The target was a GIY-YIG nuclease family protein from Thiolapillus sp.

Target sequence: MSLLYHPSTIRVRKIILSNWSLLQARTEVAKIFSRPPLIAYKRDTNIRDMLVRSKLRQPATRTPGTTPCNQEKCKTCPFICTNVSIKGPKSKMNITKQFNCQTYNIVYVIHCTKCAKLYIGETGRTLDTRFKEHLADIKHHRDKPVANHFNQAGHSIHNIRVKGLWLLFTDNASDRKDMESHLIDKLGSRRPGGINENYCFTVLSS

Starting nanobody, numbered sequentially along the chain: QVQLVESGGGLVQAEGSLRLSCLVSGDISSIYFLGWYRQAPGKQREFVARIFDTGLIKYADSVRGRFTISKDNSKKTLYLQMGSLQPEDTAVYYCRLEDEGYYWGQGTQVTVSS

All structures and effects on binding reported here were computed, not measured.

## Trial 1: F33L

F33, in the binder's CDR1, packed against D175 and M179 on a target helix. With F33L installed, the nanobody was predicted to be a far inferior binder. No reliable pose emerged, leaving it unclear why leucine fared so poorly. The starting design remained the baseline.

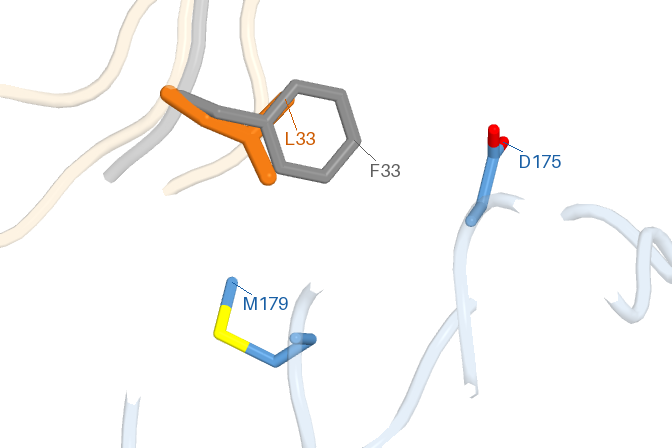
F33L is shown with target D175 and M179, with the old side chain gray, the new one orange and target residues blue. These views use one predicted model apiece and draw its polar contacts as dashes; some don't hold up in repeat predictions, and the text doesn't count them.

## Trial 2: R50K

R50, in CDR2, lay against the target's D175 and D178 and formed salt bridges with both. Where R50K was made, predicted affinity was essentially preserved, and the substitution was not kept. In a shifted pose, lysine retained both bridges but packed only against D178, while binder E98 gained a hydrogen bond to target W166. Positive charge seemed to matter more here than arginine's particular shape.

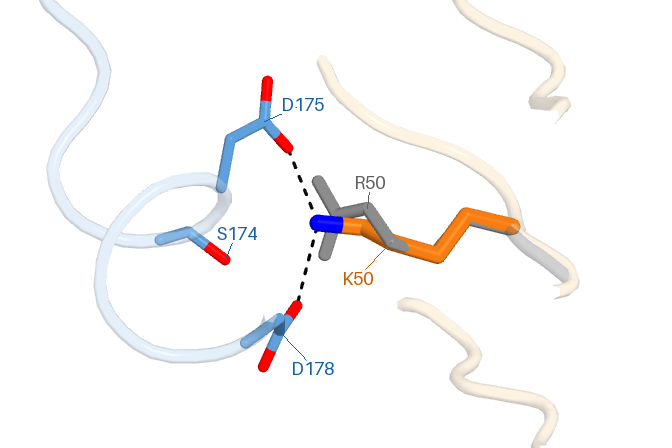
R50K is shown with target S174, D175 and D178.

## Trial 3: I31E

I31, in CDR1, rested against the target's M93, W166 and K186. With I31E engineered in, the binder was expected to be a largely unchanged partner, so the baseline stood. Glutamate kept the W166 contact, lost M93 and formed a salt bridge with K186. As the pose shifted, binder E98 bonded to W166 and binder R96 stopped packing against target T170. The polar gains may have offset the lost packing.

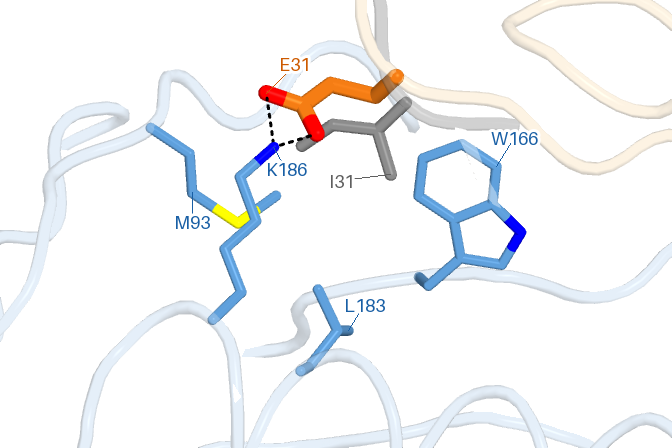
I31E is shown with target M93, W166, L183 and K186.

## Trial 4: R96W

R96, in CDR3, packed against and hydrogen-bonded to target T170 and made a salt bridge with target D175. Adding R96W weakened predicted binding, and it was dropped. The model gave no dependable pose, but a bulky, neutral indole would be unable to replace the charge pairing with D175.

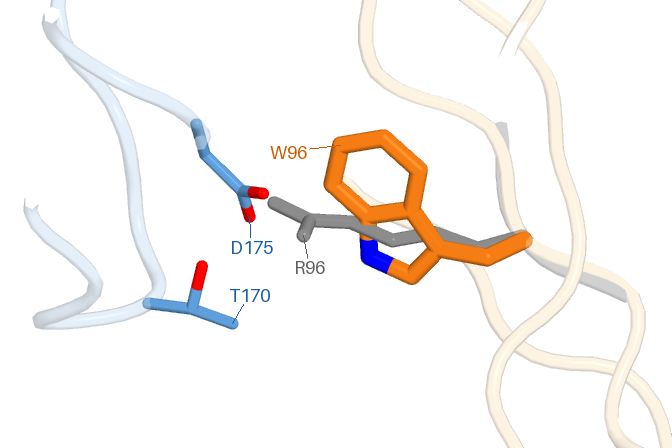
R96W is shown with target T170 and D175.

## Trial 5: F52T

F52, in CDR2, covered D178, M179 and H182 along the target helix. Under F52T, computed affinity went down sharply, and phenylalanine was retained. The variant could not be placed with confidence. Small, polar threonine probably could not cover the surface that the ring had spanned.

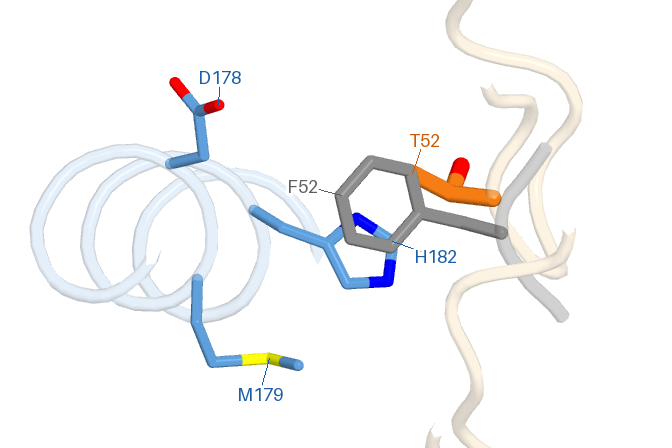
F52T is shown with target D178, M179 and H182.

## Trial 6: D99E

D99, in CDR3, made a backbone hydrogen bond to K97 in a target loop. With D99E installed, the nanobody was modelled as a much poorer binder and was set aside. No trustworthy pose was found. Because the charge was conserved, aspartate's exact geometry may have mattered, perhaps in shaping CDR3.

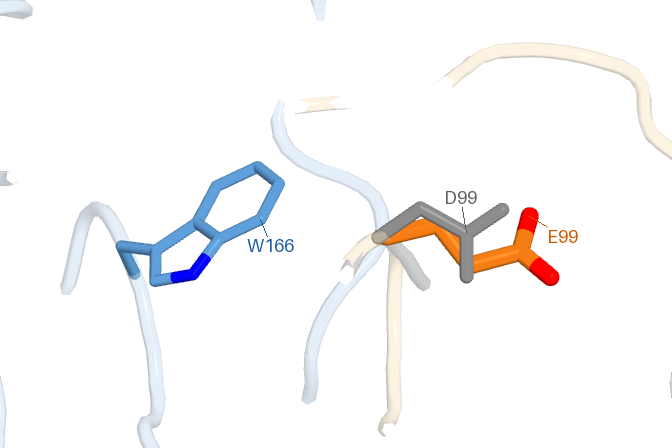
D99E is shown with target W166.

## Trial 7: D53E+Y102D

D53, in CDR2, hydrogen-bonded to target H182 and formed a salt bridge with target K186. Y102, in CDR3, lay against the target's loop residues F169 and T170. Where D53E+Y102D was made, predicted affinity climbed steeply, and this variant became the baseline.

E53 kept both polar interactions, while D102 packed only against F169. The pose shifted, with binder E98 gaining a hydrogen bond to W166 and binder R96 losing its packing on T170. Those two changes had also accompanied the neutral I31E, so the contacts did not readily explain the gain. Neither substitution was tested alone, and neither could be given the credit.

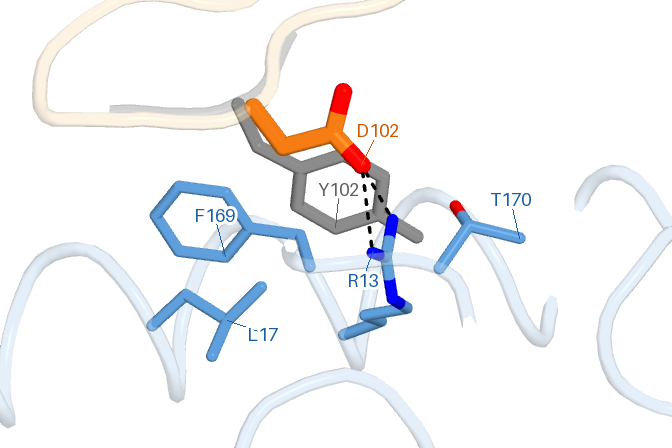
Y102D is shown with target R13, L17, F169 and T170.

## Trial 8: D99S

In the new baseline, binder D99 still made its backbone hydrogen bond to target K97. With D99S engineered in, the binder was predicted to be a far looser partner and was not pursued. Its pose was unresolved. Like the longer glutamate, a small neutral side chain did not substitute for aspartate, suggesting that both length and charge counted.

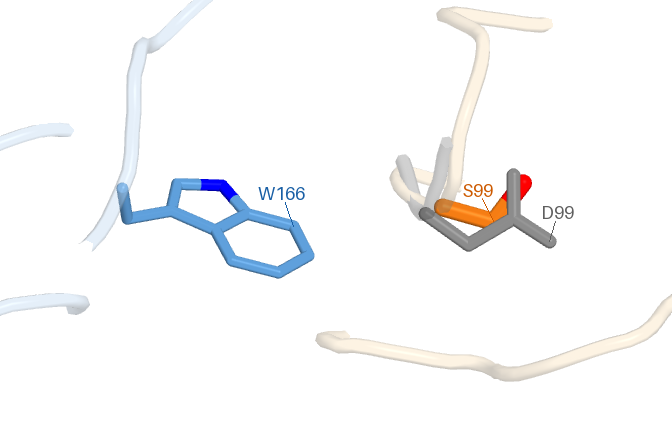
D99S is shown with target W166.

## Trial 9: I31L

Binder I31 packed against target M93, W166 and K186. Adding I31L made modelled binding weaker, so isoleucine stayed. In a shifted pose, leucine kept M93 and W166 but touched target L183 instead of K186. Both isoleucine and the tolerated glutamate had engaged K186, so losing that contact may have been the cost.

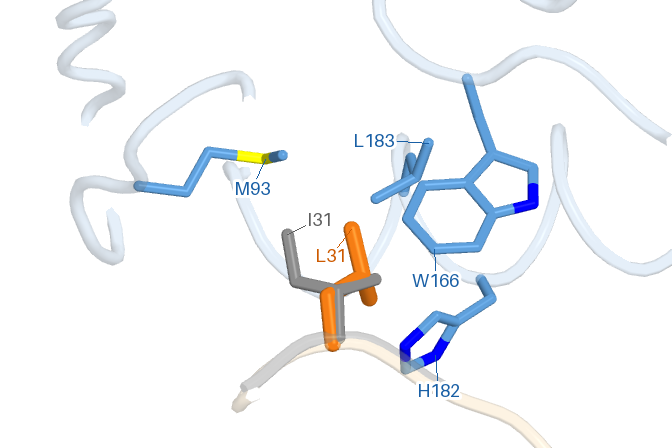
I31L is shown with target M93, W166, H182 and L183.

## Trial 10: D99T

Binder D99 met the target through its backbone bond to K97. Under D99T, predicted affinity fell steeply, and the baseline was unchanged. The binder adopted a different pose, in which T99 only grazed target F169. This again suggested that the aspartate side chain helped position the CDR3 backbone.

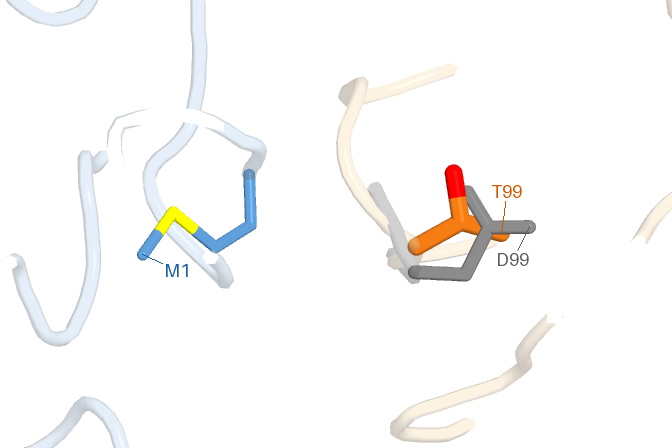
D99T is shown with target M1.

## Trial 11: D99S+E100D

In CDR3, D99 bonded to target K97, while its neighbor E100 packed against and hydrogen-bonded to target T96. With D99S+E100D installed, the nanobody was computed to be a far inferior binder, and the pair was discarded. No credible pose was obtained. D99S alone had caused a similar loss, and an aspartate one position along evidently did not compensate.

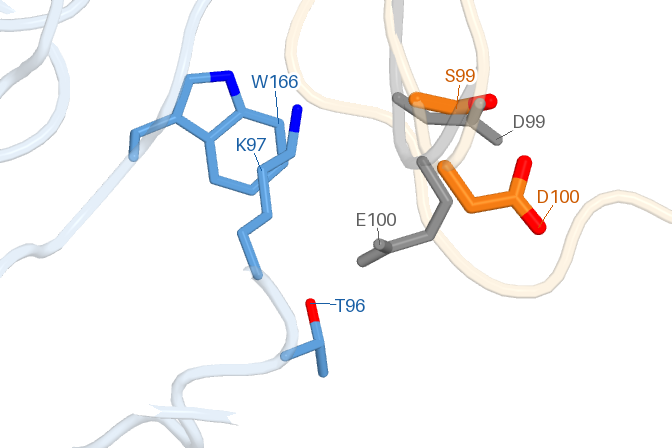
D99S+E100D is shown with target T96, K97 and W166.

## Trial 12: I31L+E100D

Binder I31 contacted target M93, W166 and K186, and binder E100 engaged target T96. Where I31L+E100D was made, predicted affinity declined, and neither substitution was carried forward. The pose shifted, leaving L31 against W166 and L183 but away from M93 and K186. D100 kept the hydrogen bond to T96 without the packing. The decline resembled that of I31L alone, making leucine the likelier cause.

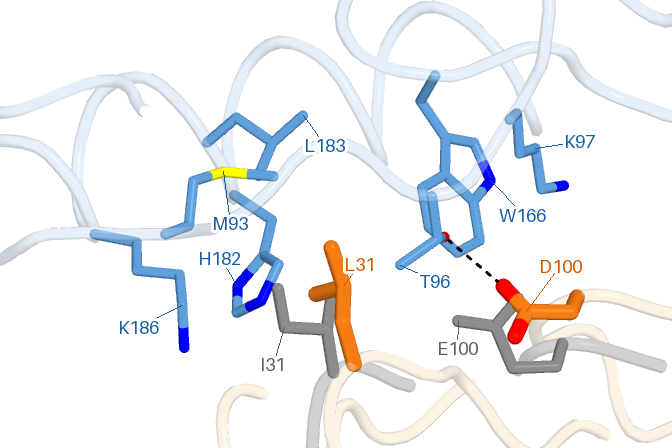
I31L+E100D is shown with target M93, T96, K97, W166, H182, L183 and K186.

## Trial 13: E100D

Binder E100 both hydrogen-bonded to target T96 and lay against it. With only E100D engineered in, the target was predicted to find the binder a roughly unchanged partner, and the baseline was kept. The shorter acid preserved the hydrogen bond and lost the packing. The bond therefore seemed the more important contact, although the binder took a different pose, which made the comparison less certain.

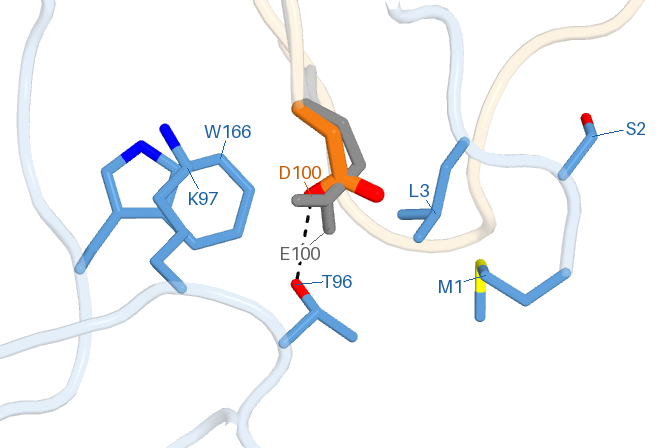
E100D is shown with target M1, S2, L3, T96, K97 and W166.

## Trial 14: G101P

G101, in CDR3, made only a glancing contact with target F169. Adding G101P made predicted binding much weaker, and glycine was retained. No reliable pose resulted. Proline restricts the backbone and lacks an amide hydrogen, so it may have disrupted a loop conformation that glycine allowed.

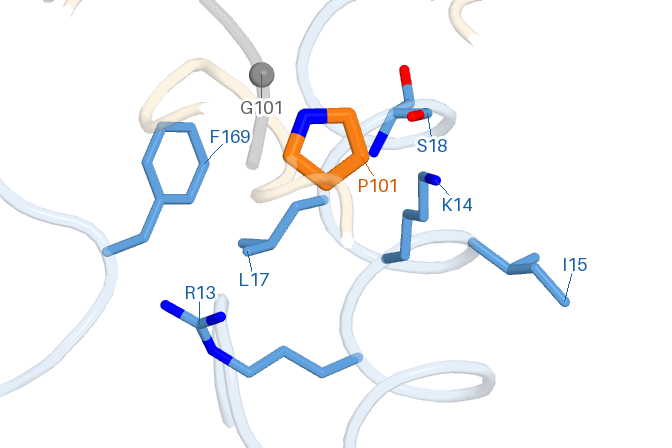
G101P is shown with target R13, K14, I15, L17, S18 and F169.

## Trial 15: F33V

In the baseline, binder F33 packed against target M179 alone. Under F33V, predicted affinity went up, and the variant became the baseline. Valine only brushed M179. In the shifted pose, binder T54 gained a hydrogen bond to target H182, while framework residue Y37 lost its bond to target D175.

The compact side chain may have let CDR2 settle more favorably on the helix. Size alone was no explanation, since leucine, also smaller than phenylalanine, had fared very poorly. Valine's β-branched shape may have mattered, though leucine had been tested before D53E+Y102D was introduced.

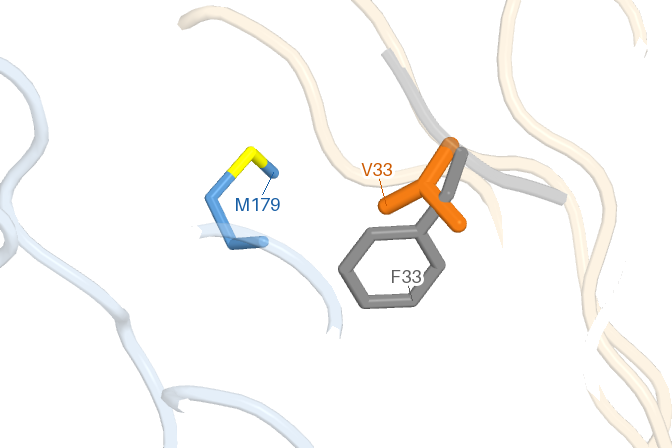
F33V is shown with target M179.

## Trial 16: F52L+E100H

Binder F52 spanned target D178, M179 and H182, and binder E100 packed against and bonded to target T96. With F52L+E100H installed, the nanobody was predicted to be a much poorer binder, and the baseline stood.

L52 reached only H182, and H100 touched T96 without a hydrogen bond. As the pose shifted, binder R50 lost its packing and salt bridge with D175, and T54 lost its bond to H182. Binder K58 gained a hydrogen bond to target S174 and a salt bridge with D178, apparently too little to compensate. The loss echoed F52T, but the two substitutions' effects could not be separated.

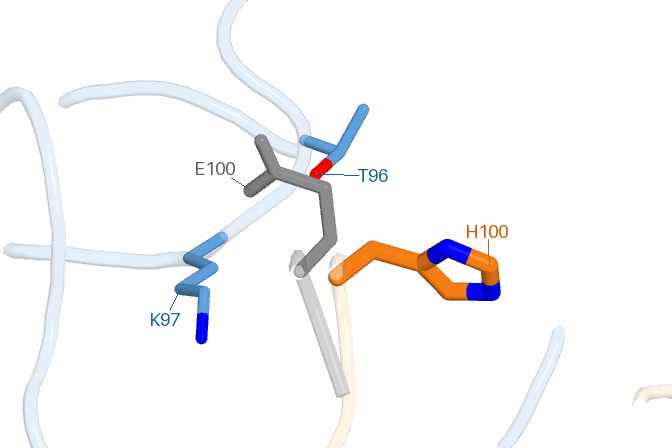
E100H is shown with target T96 and K97.

## Final design

The best design carried F33V+D53E+Y102D. It had a confidently modelled interface and was predicted to bind far better than the starting nanobody.

Final sequence: QVQLVESGGGLVQAEGSLRLSCLVSGDISSIYVLGWYRQAPGKQREFVARIFETGLIKYADSVRGRFTISKDNSKKTLYLQMGSLQPEDTAVYYCRLEDEGDYWGQGTQVTVSS

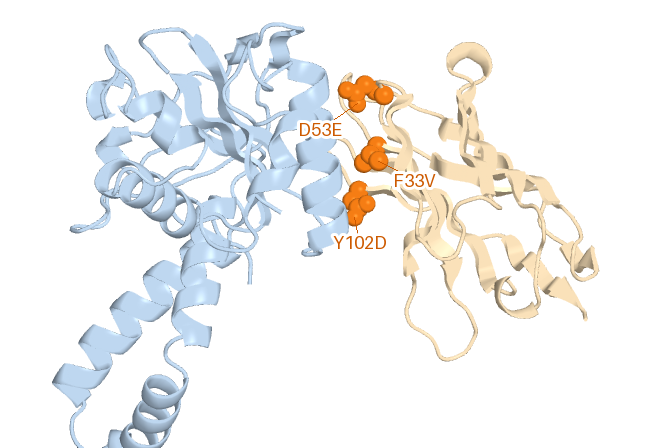
The final complex is shown with the target pale blue, the binder pale orange and the side chains that differ from the start as orange spheres.

Against the target helix, the predictions favored positive charge at binder positions 50 and 96, facing D175 and, for position 50, D178. Lysine served as well as arginine at 50. They favored phenylalanine at 52 across D178, M179 and H182, with an acid at 53 engaging H182 and K186 and T54 bonding to H182. Position 31 did best with a side chain reaching both W166 and K186, either isoleucine or glutamate, and position 33 with compact valine.

Against the target's loops, the predictions favored aspartate at binder position 99, whose backbone bonded to K97, an acid at 100 bonding to T96, and glycine at 101. Binder E98 bonded to W166, and D102 lay against F169, although D102 was favored only as a pair with E53. The predictions argued against leucine at 31 or 33, a smaller side chain at 52, tryptophan at 96, proline at 101, and even a conservative replacement of D99.